# Designing a helical minibinder for a BTB/POZ domain protein

The target was BTB/POZ domain-containing protein 19-like from the fungus Gigaspora margarita; the sequence used may represent one domain.

Target sequence: MYCIHLFTYSSFLLTKMNNEPIQKFLNLPESSKDYDVKIKVGEKSNIKEFKVHYKILTAKSDYFKAALSSRWARRENGFIIFDKPNISPPVFEVLIKYIYTGTFSNNNEVSLFDIFNAADEIGLFEICQQVKKLLRNEALGYFRQVILNLDLSTSTSTL

The site was largely helical, with nonpolar residues such as Phe113, Phe116, Leu135, Phe143 and Ile147 lying among charged ones, including Asp120, Lys132, Arg136 and Arg144. The starting binder had 64 residues and two helices.

Starting sequence: MSRSQRFLKRRLRRFFAIFLEILEAIEEAGGDIERAEKAFEENIDDFIDELFEALIEDRRRRRR

This is the structural model for those sequences.
């Protein structure tokens, strides 16, 4: 009983943290033609380029403010070029949607763990707090389910 | 499974071992489910903070 519950709960949390990325936000292209930054994320066969705006990124992220305003920032044909291979495209889609809209949603079931890691690195504090709240609510929900499924209420003890 | 996930899984096992002992004691006592839930709620925020601090520390250690 304990091993099954512990294993099931661990698997539930790991599944939520490692959900396969959903590509629904890939069809939200930059509708504006005045982008001035190209951010390349991911590694090897999972690389994606995002065409984004300097002012928007730097307003929301002190990390991007420092990285993109540096005199050492790589520039090509009037664009700032920035590589972030340690962040996967699905994770970056969540972050960029937040930067542009102010709304955090994990509708594509990307790992909350990976989202937290990337958000912490690029200084998106609100996302970090919301990920903690989401994990808290999931853990409480699962804990209640485990408690209700245990035969504790069938104990007939009266004080 | 990544090294960070394995590290976090180990910490999760510690946390749940404590709560399983609490649940077992409650079951043996004919327990108060509401009290068990409240104890879990009071500890979960600290556990989640510890979990993510360990994640950040593990990431920084690997990047050195």
């Amino acid at each position: 009983m304990y091993c099954i519950h512990l294993f099931t709960y661990s698997s539930f949390l790991l599944t939520k943290m490692n959900n396969e990325p959903i590509q629904k936000f890939l069809n939200l292209p930059e509708s504006s033609k005045d982008y001035d930054v190209k951010i390349k994320v991911g590694e090897k066969s999972n690389i994606k380029e995002f065409k984004v705006h300097y002012k928007i990124l730097t307003a929301k992220s002190d990390y991007f403010k420092a990285a993109l305003s540096s005199r050492w920032a790589r520039r090509e044909n009037g664009f700032i070029i920035f590589d972030k291979p340690n962040i996967s495209p699905p994770v970056f889609e969540v972050l960029i949607k937040y930067i542009y809209t102010g709304t955090f949603s994990n509708n594509n079931e990307v790992s909350l763990f990976d989202i937290f890691n990337a958000a912490d690195e690029i200084g998106l504090f609100e996302i970090c707090q919301q990920v903690k709240k989401l994990l808290r609510n999931e853990a409480l929900g699962y804990f209640r389910q485990v408690i209700l499924n245990l035969d504790l209420s069938t104990s007939t003890s009266t004080l | 499974m990544s090294r960070s996930q394995r590290f976090l899984k180990r910490r999760l096992r510690r946390f749940f071992a404590i709560f399983l002992e609490i649940l077992e004691a409650i079951e043996e006592a004919g327990g108060d489910i509401e009290r068990a839930e409240k104890a879990f709620e009071e500890n979960i925020d600290d556990f989640i903070d510890e979990l993510f601090e360990a994640l950040i520390e593990d990431r920084r250690r690997r990047r050195r």

All structures and binding outcomes described here were computed, and none was measured. Each variant was made from, and compared with, the best design so far, called the template. Mutations always refer to the binder.

## 1. K9E/L55P

K9E/L55P ranked lower than the starting design, and no reliable binding pose emerged. Binder Lys9 had made no steady contact, whereas Leu55 had rested against target Phe113 and Asn117. Proline lacks a backbone amide hydrogen and probably disturbed the second helix, although the charge reversal at position 9 may also have mattered.

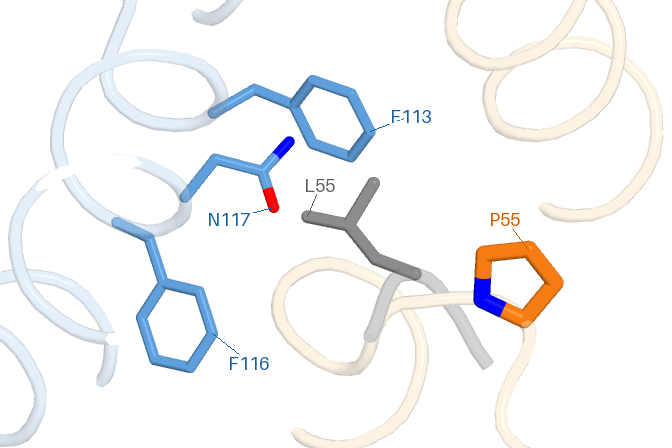
L55P near target Phe113, Phe116 and Asn117, with the variant laid onto the earlier pose (old side chain gray, new orange, target blue). Each close-up shows one of several predicted models, with close polar atoms joined by dashes; the discussion ignores those that don't recur across predictions.

## 2. K9L/I56Q

The K9L/I56Q variant was a poorer predicted binder and could not be placed with confidence. Binder Ile56 had touched target Phe116 and Asp120. Polar glutamine may cover an aromatic ring less well, but its effect could not be separated from that of K9L.

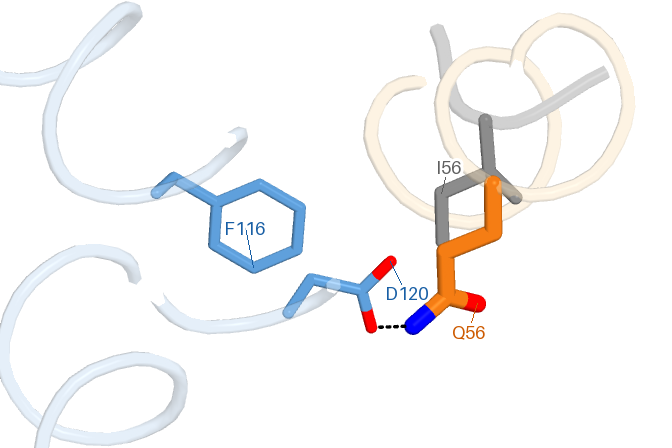
I56Q beside target Phe116 and Asp120.

## 3. F16Y/E27F

With F16Y/E27F, the ranking was about the same, and the template was retained. Neither phenylalanine nor tyrosine at binder position 16 held a steady contact. Glu27 had touched target Leu152, while Phe27 found no lasting partner, so neither new side chain added to the interface.

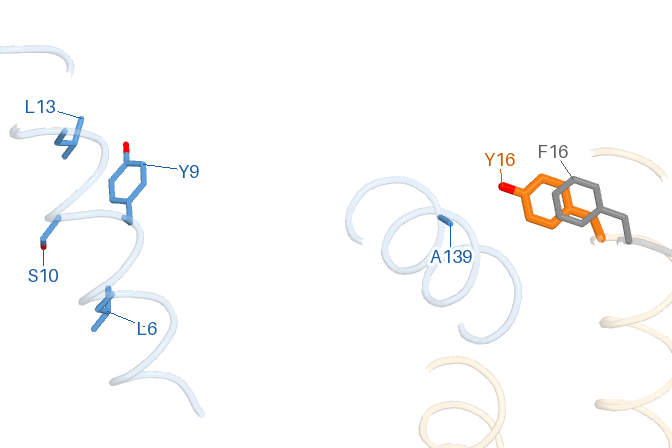
F16Y with target Leu6, Tyr9, Ser10, Leu13 and Ala139.

## 4. F16M/L23K

F16M/L23K ranked lower, with an uncertain pose. Binder Leu23 had lain against target Phe143 and Ile147, and a charged lysine plausibly suited that nonpolar patch poorly. Phe16 had no steady target contact to lose, but its replacement could still have contributed.

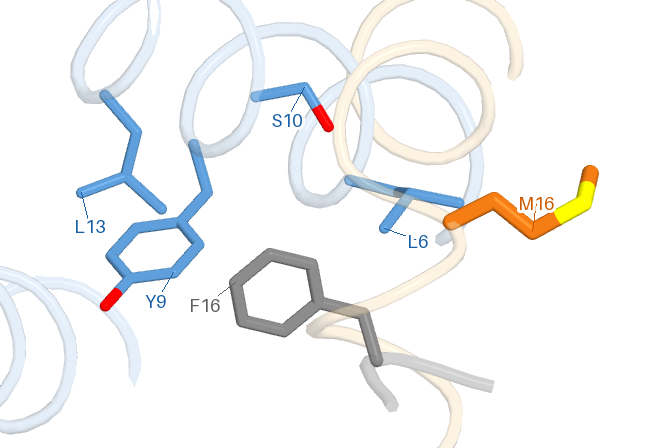
F16M near target Leu6, Tyr9, Ser10 and Leu13, with the variant laid onto the earlier pose.

## 5. E24V/E41Y

Introducing E24V/E41Y gave a poorer predicted binder with no dependable pose. Binder Glu41 had touched target Leu140 and formed a salt bridge with Arg144, a charge pairing that tyrosine cannot supply. Glu24 had no steady partner, though valine's weaker preference for helices offered another possible explanation.

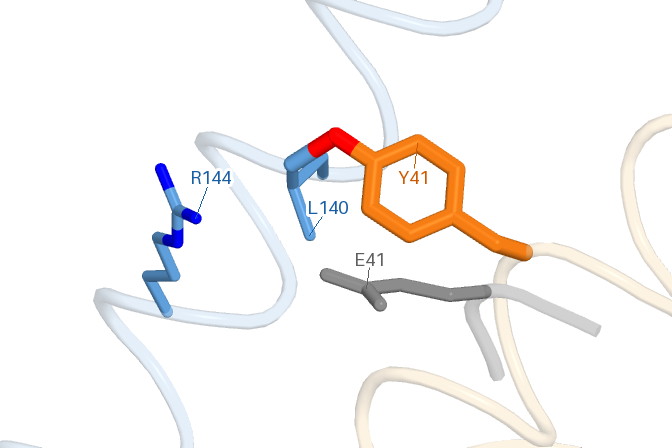
E41Y beside target Leu140 and Arg144.

## 6. L8F/F40N

L8F/F40N ranked below the template, and its placement was unresolved. Binder Leu8 had touched target Phe113, while Phe40 had covered Ala139, Leu140 and Phe143. Small, polar asparagine seemed a poor substitute on that hydrophobic surface, although the added bulk at position 8 may have shared responsibility.

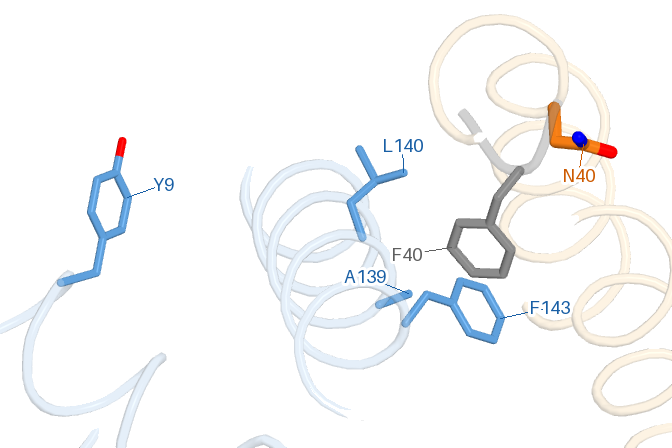
F40N with target Tyr9, Ala139, Leu140 and Phe143.

## 7. F19M/L20E

F19M/L20E ranked higher and became the template. Binder position 19 lost its contact with target Phe143, while Glu20 reached Cys3 and Leu6, where leucine had made no steady contact. Binder Phe16, Leu23 and Ile33 also gained contacts with target Ser10, Tyr2 and Asp151, respectively. Broader engagement of the target's N-terminal segment may have helped, but neither mutation could be credited alone.

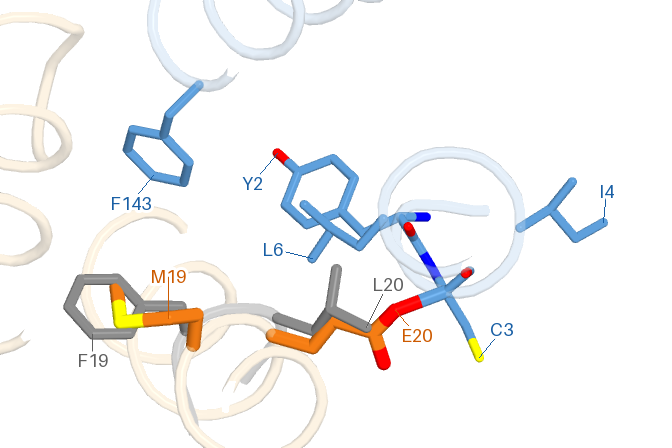
L20E and F19M with target Tyr2, Cys3, Ile4, Leu6 and Phe143.

## 8. S4I/I44L

The S4I/I44L variant was a better predicted binder, and both mutations were carried forward. Binder position 4 had no steady contact before or after. Ile44 had touched only target Arg136 in the template, whereas Leu44 also reached Ala139 and Leu140, suggesting that leucine's branching fitted this helix face better. Elsewhere, binder Glu37 gained target Phe143, while Gln5 and Lys9 lost target Asn18 and Leu14.

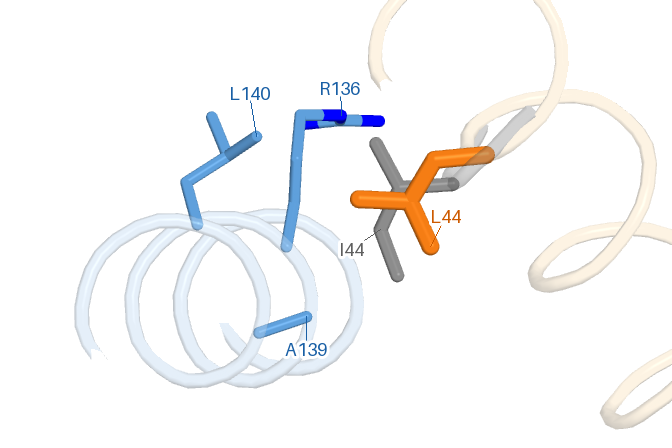
I44L against target Arg136, Ala139 and Leu140.

## 9. R3E

On its own, R3E ranked lower. Neither side chain at binder position 3 touched the target steadily. Farther away, binder Glu27 met target Leu150 but also approached the like-charged Asp151. Repulsion there was possible, but local contacts did not explain the result.

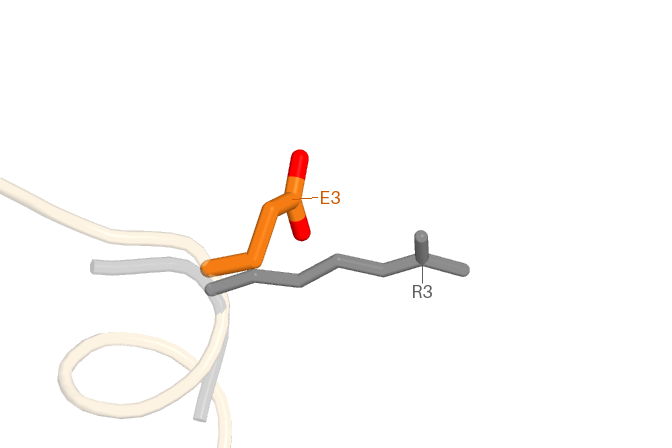
R3E, with no target residue close enough to draw.

## 10. L23A/F40I

L23A/F40I was a far poorer predicted binder, and the pose shifted. Shortening binder Leu23 removed its contact with target Phe143. Phe40 had covered target Leu140 and Phe143, whereas Ile40 met Phe143 and Ile147. Binder Met19 and Ile22 moved onto target Phe143, while Glu37 left it and Leu8 left target Phe113. Shrinking both side chains around one target ring may have unsettled the fit.

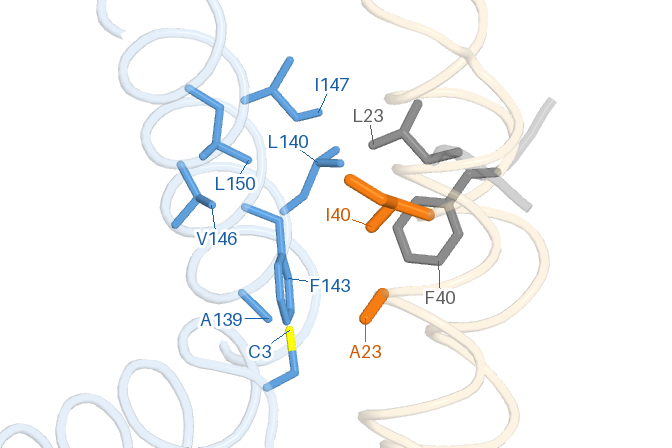
F40I and L23A with target Cys3, Ala139, Leu140, Phe143, Val146, Ile147 and Leu150.

## 11. R13K/F52L

R13K/F52L ranked far lower, with a displaced pose. Binder position 13 had no steady contact in either form. Phe52 had nestled among target Phe113, Phe116, Val131, Lys132 and Leu135; leucine kept all but Val131. Binder Phe16 and Ile48 lost target Leu6 and Lys132, although Met19 gained Phe143. Incomplete filling of the pocket seemed the likelier cause, but F52L was not tested alone.

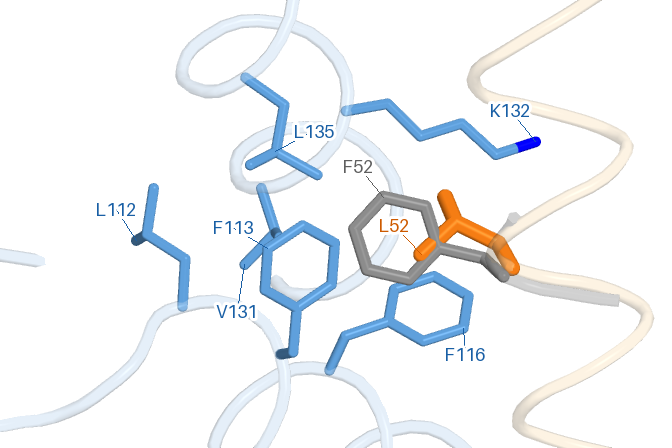
F52L among target Leu112, Phe113, Phe116, Val131, Lys132 and Leu135.

## 12. F16Y

The single mutation F16Y produced a far poorer predicted binder. In this template, binder Phe16 lay against target Cys3, Leu6 and Tyr142. Tyrosine kept none of these contacts, and a new salt bridge from binder Glu41 to target Arg136 did not compensate. The added hydroxyl was presumably hard to accommodate once the ring was engaged, unlike in variant 3, where position 16 had no steady partner.

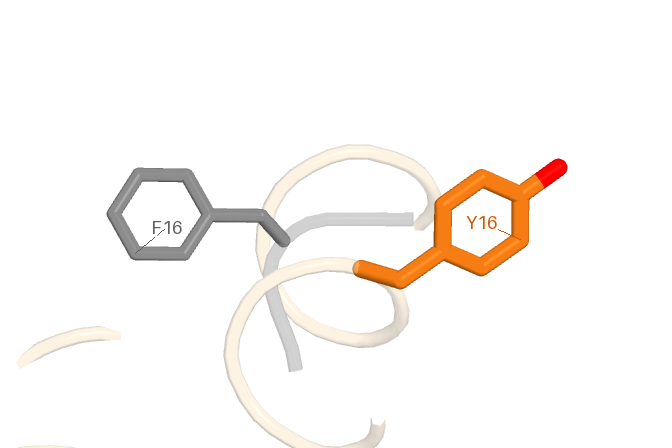
F16Y, with the old binder laid onto the new pose and no target residue close enough to draw.

## 13. L8G/E27F

L8G/E27F ranked higher and replaced the template. Binder Gly8 only grazed target Phe113, against which leucine had packed, but Ile4 now met Phe113 and Asn117, and Ser2 hydrogen-bonded to target Asp114. Binder Phe27 settled on target Leu150, whereas glutamate had merely brushed Thr154. Binder Phe16 and Glu37 lost target Leu6 and Phe143.

Glycine may have made room for the binder's N-terminus, while phenylalanine supplied a nonpolar partner for Leu150. Their shares were uncertain, particularly since E27F had brought no evident gain in variant 3.

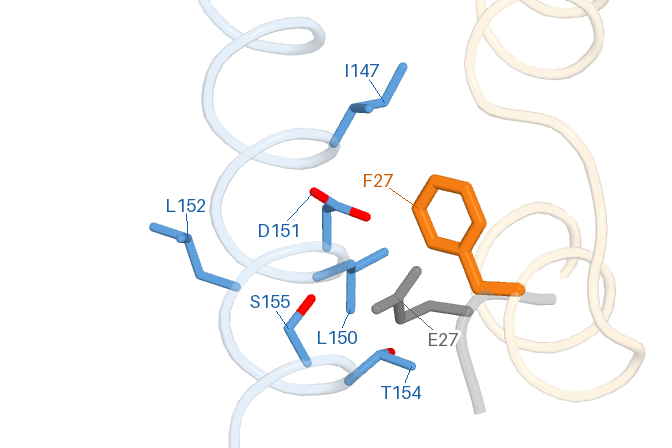
E27F with target Ile147, Leu150, Asp151, Leu152, Thr154 and Ser155.

## 14. G8Y

The G8Y variant ranked lower. Binder Tyr8 made fuller contact with target Phe113 than glycine had, but the pose shifted and the hydrogen bond from binder Ser2 to target Asp114 disappeared. Binder Phe16 moved from target Ala139 and Tyr142 to Tyr9 and Ser10, and binder Lys9 met target Leu14. The bulky ring apparently gained a local contact at the expense of the wider fit.

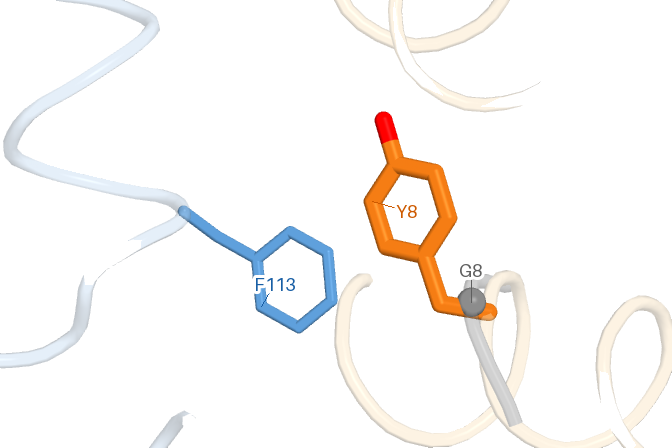
G8Y beside target Phe113, with the old binder laid onto the new pose.

## 15. L23A

L23A alone gave a better predicted binder and was kept. Binder Leu23 had packed against target Phe143 and Ile147; alanine only skimmed Phe143 and Leu150. However, binder Met19 now reached target Phe143 and Glu20 reached Leu150, suggesting that the smaller side chain let its neighbours approach. This pointed toward F40I as the liability in variant 10, although the templates differed.

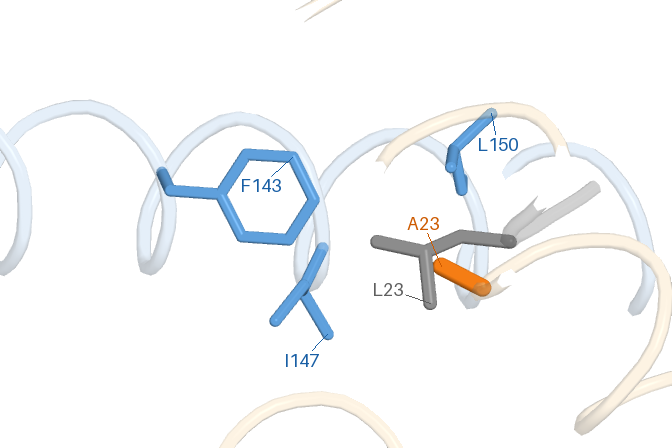
L23A near target Phe143, Ile147 and Leu150.

## 16. A29Q

A29Q left the ranking essentially unchanged and was not adopted. Binder position 29 had no steady target contact with either side chain. A new contact between binder Ile4 and target Asp114 brought no evident benefit.

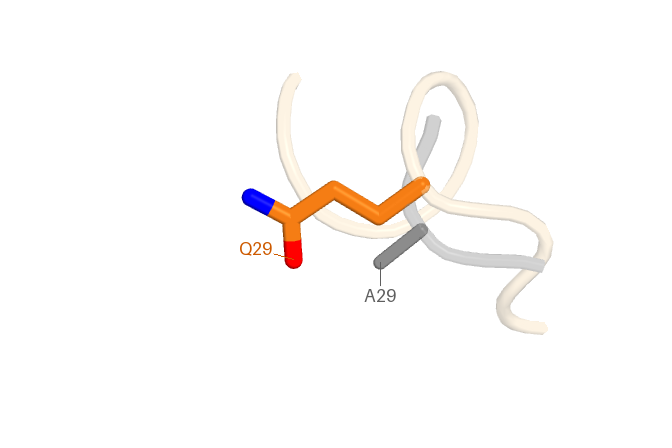
A29Q, with no target residue close enough to draw.

## The final design

Variant 15 was the best overall, carrying S4I/L8G/F19M/L20E/L23A/E27F/I44L. It ranked far higher than the starting design, and its interface was predicted with confidence.

Final sequence: MSRIQRFGKRRLRRFFAIMEEIAEAIFEAGGDIERAEKAFEENLDDFIDELFEALIEDRRRRRR

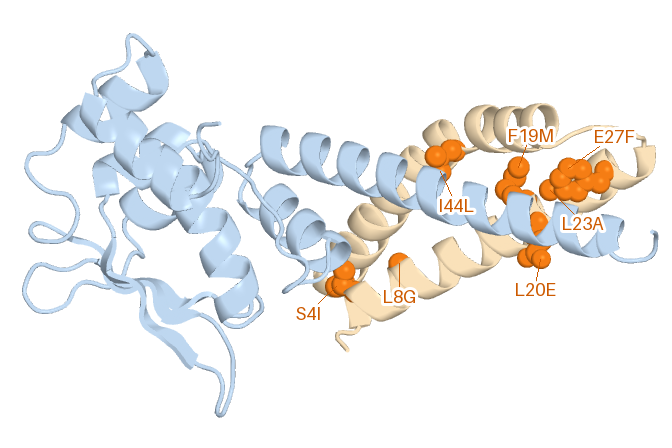
The final complex, with the target pale blue, the binder pale orange and side chains that differ from the start as orange spheres.

## What the predictions favored

The predictions favored a hydrophobic stripe along the binder's second helix: Phe40 over target Ala139, Leu140 and Phe143, Leu44 and Ile48 beside target Arg136, Phe52 in the pocket reaching target Val131, and Leu55 and Ile56 against target Phe113 and Phe116. Complementary charges bordered it, with binder Glu37, Asp45, Asp49 and Arg59 pairing with target Arg144, Arg136, Lys132 and Asp120, respectively. These pairs were not tested individually.

On the first helix, the preferred design combined large and small side chains. Binder Ile4 met target Phe113, Phe16 met Tyr142 and Phe143, and Phe27 met Ile147 and Leu150, while Gly8 and Ala23 appeared to leave room for their neighbours.

The clearest changes to avoid were tyrosine at an engaged position 16, tyrosine at 8 and glutamate at 3. Paired mutations also cautioned, less conclusively, against shrinking Phe40 or Phe52, placing lysine at 23, proline at 55 or glutamine at 56, and replacing Glu41 with tyrosine.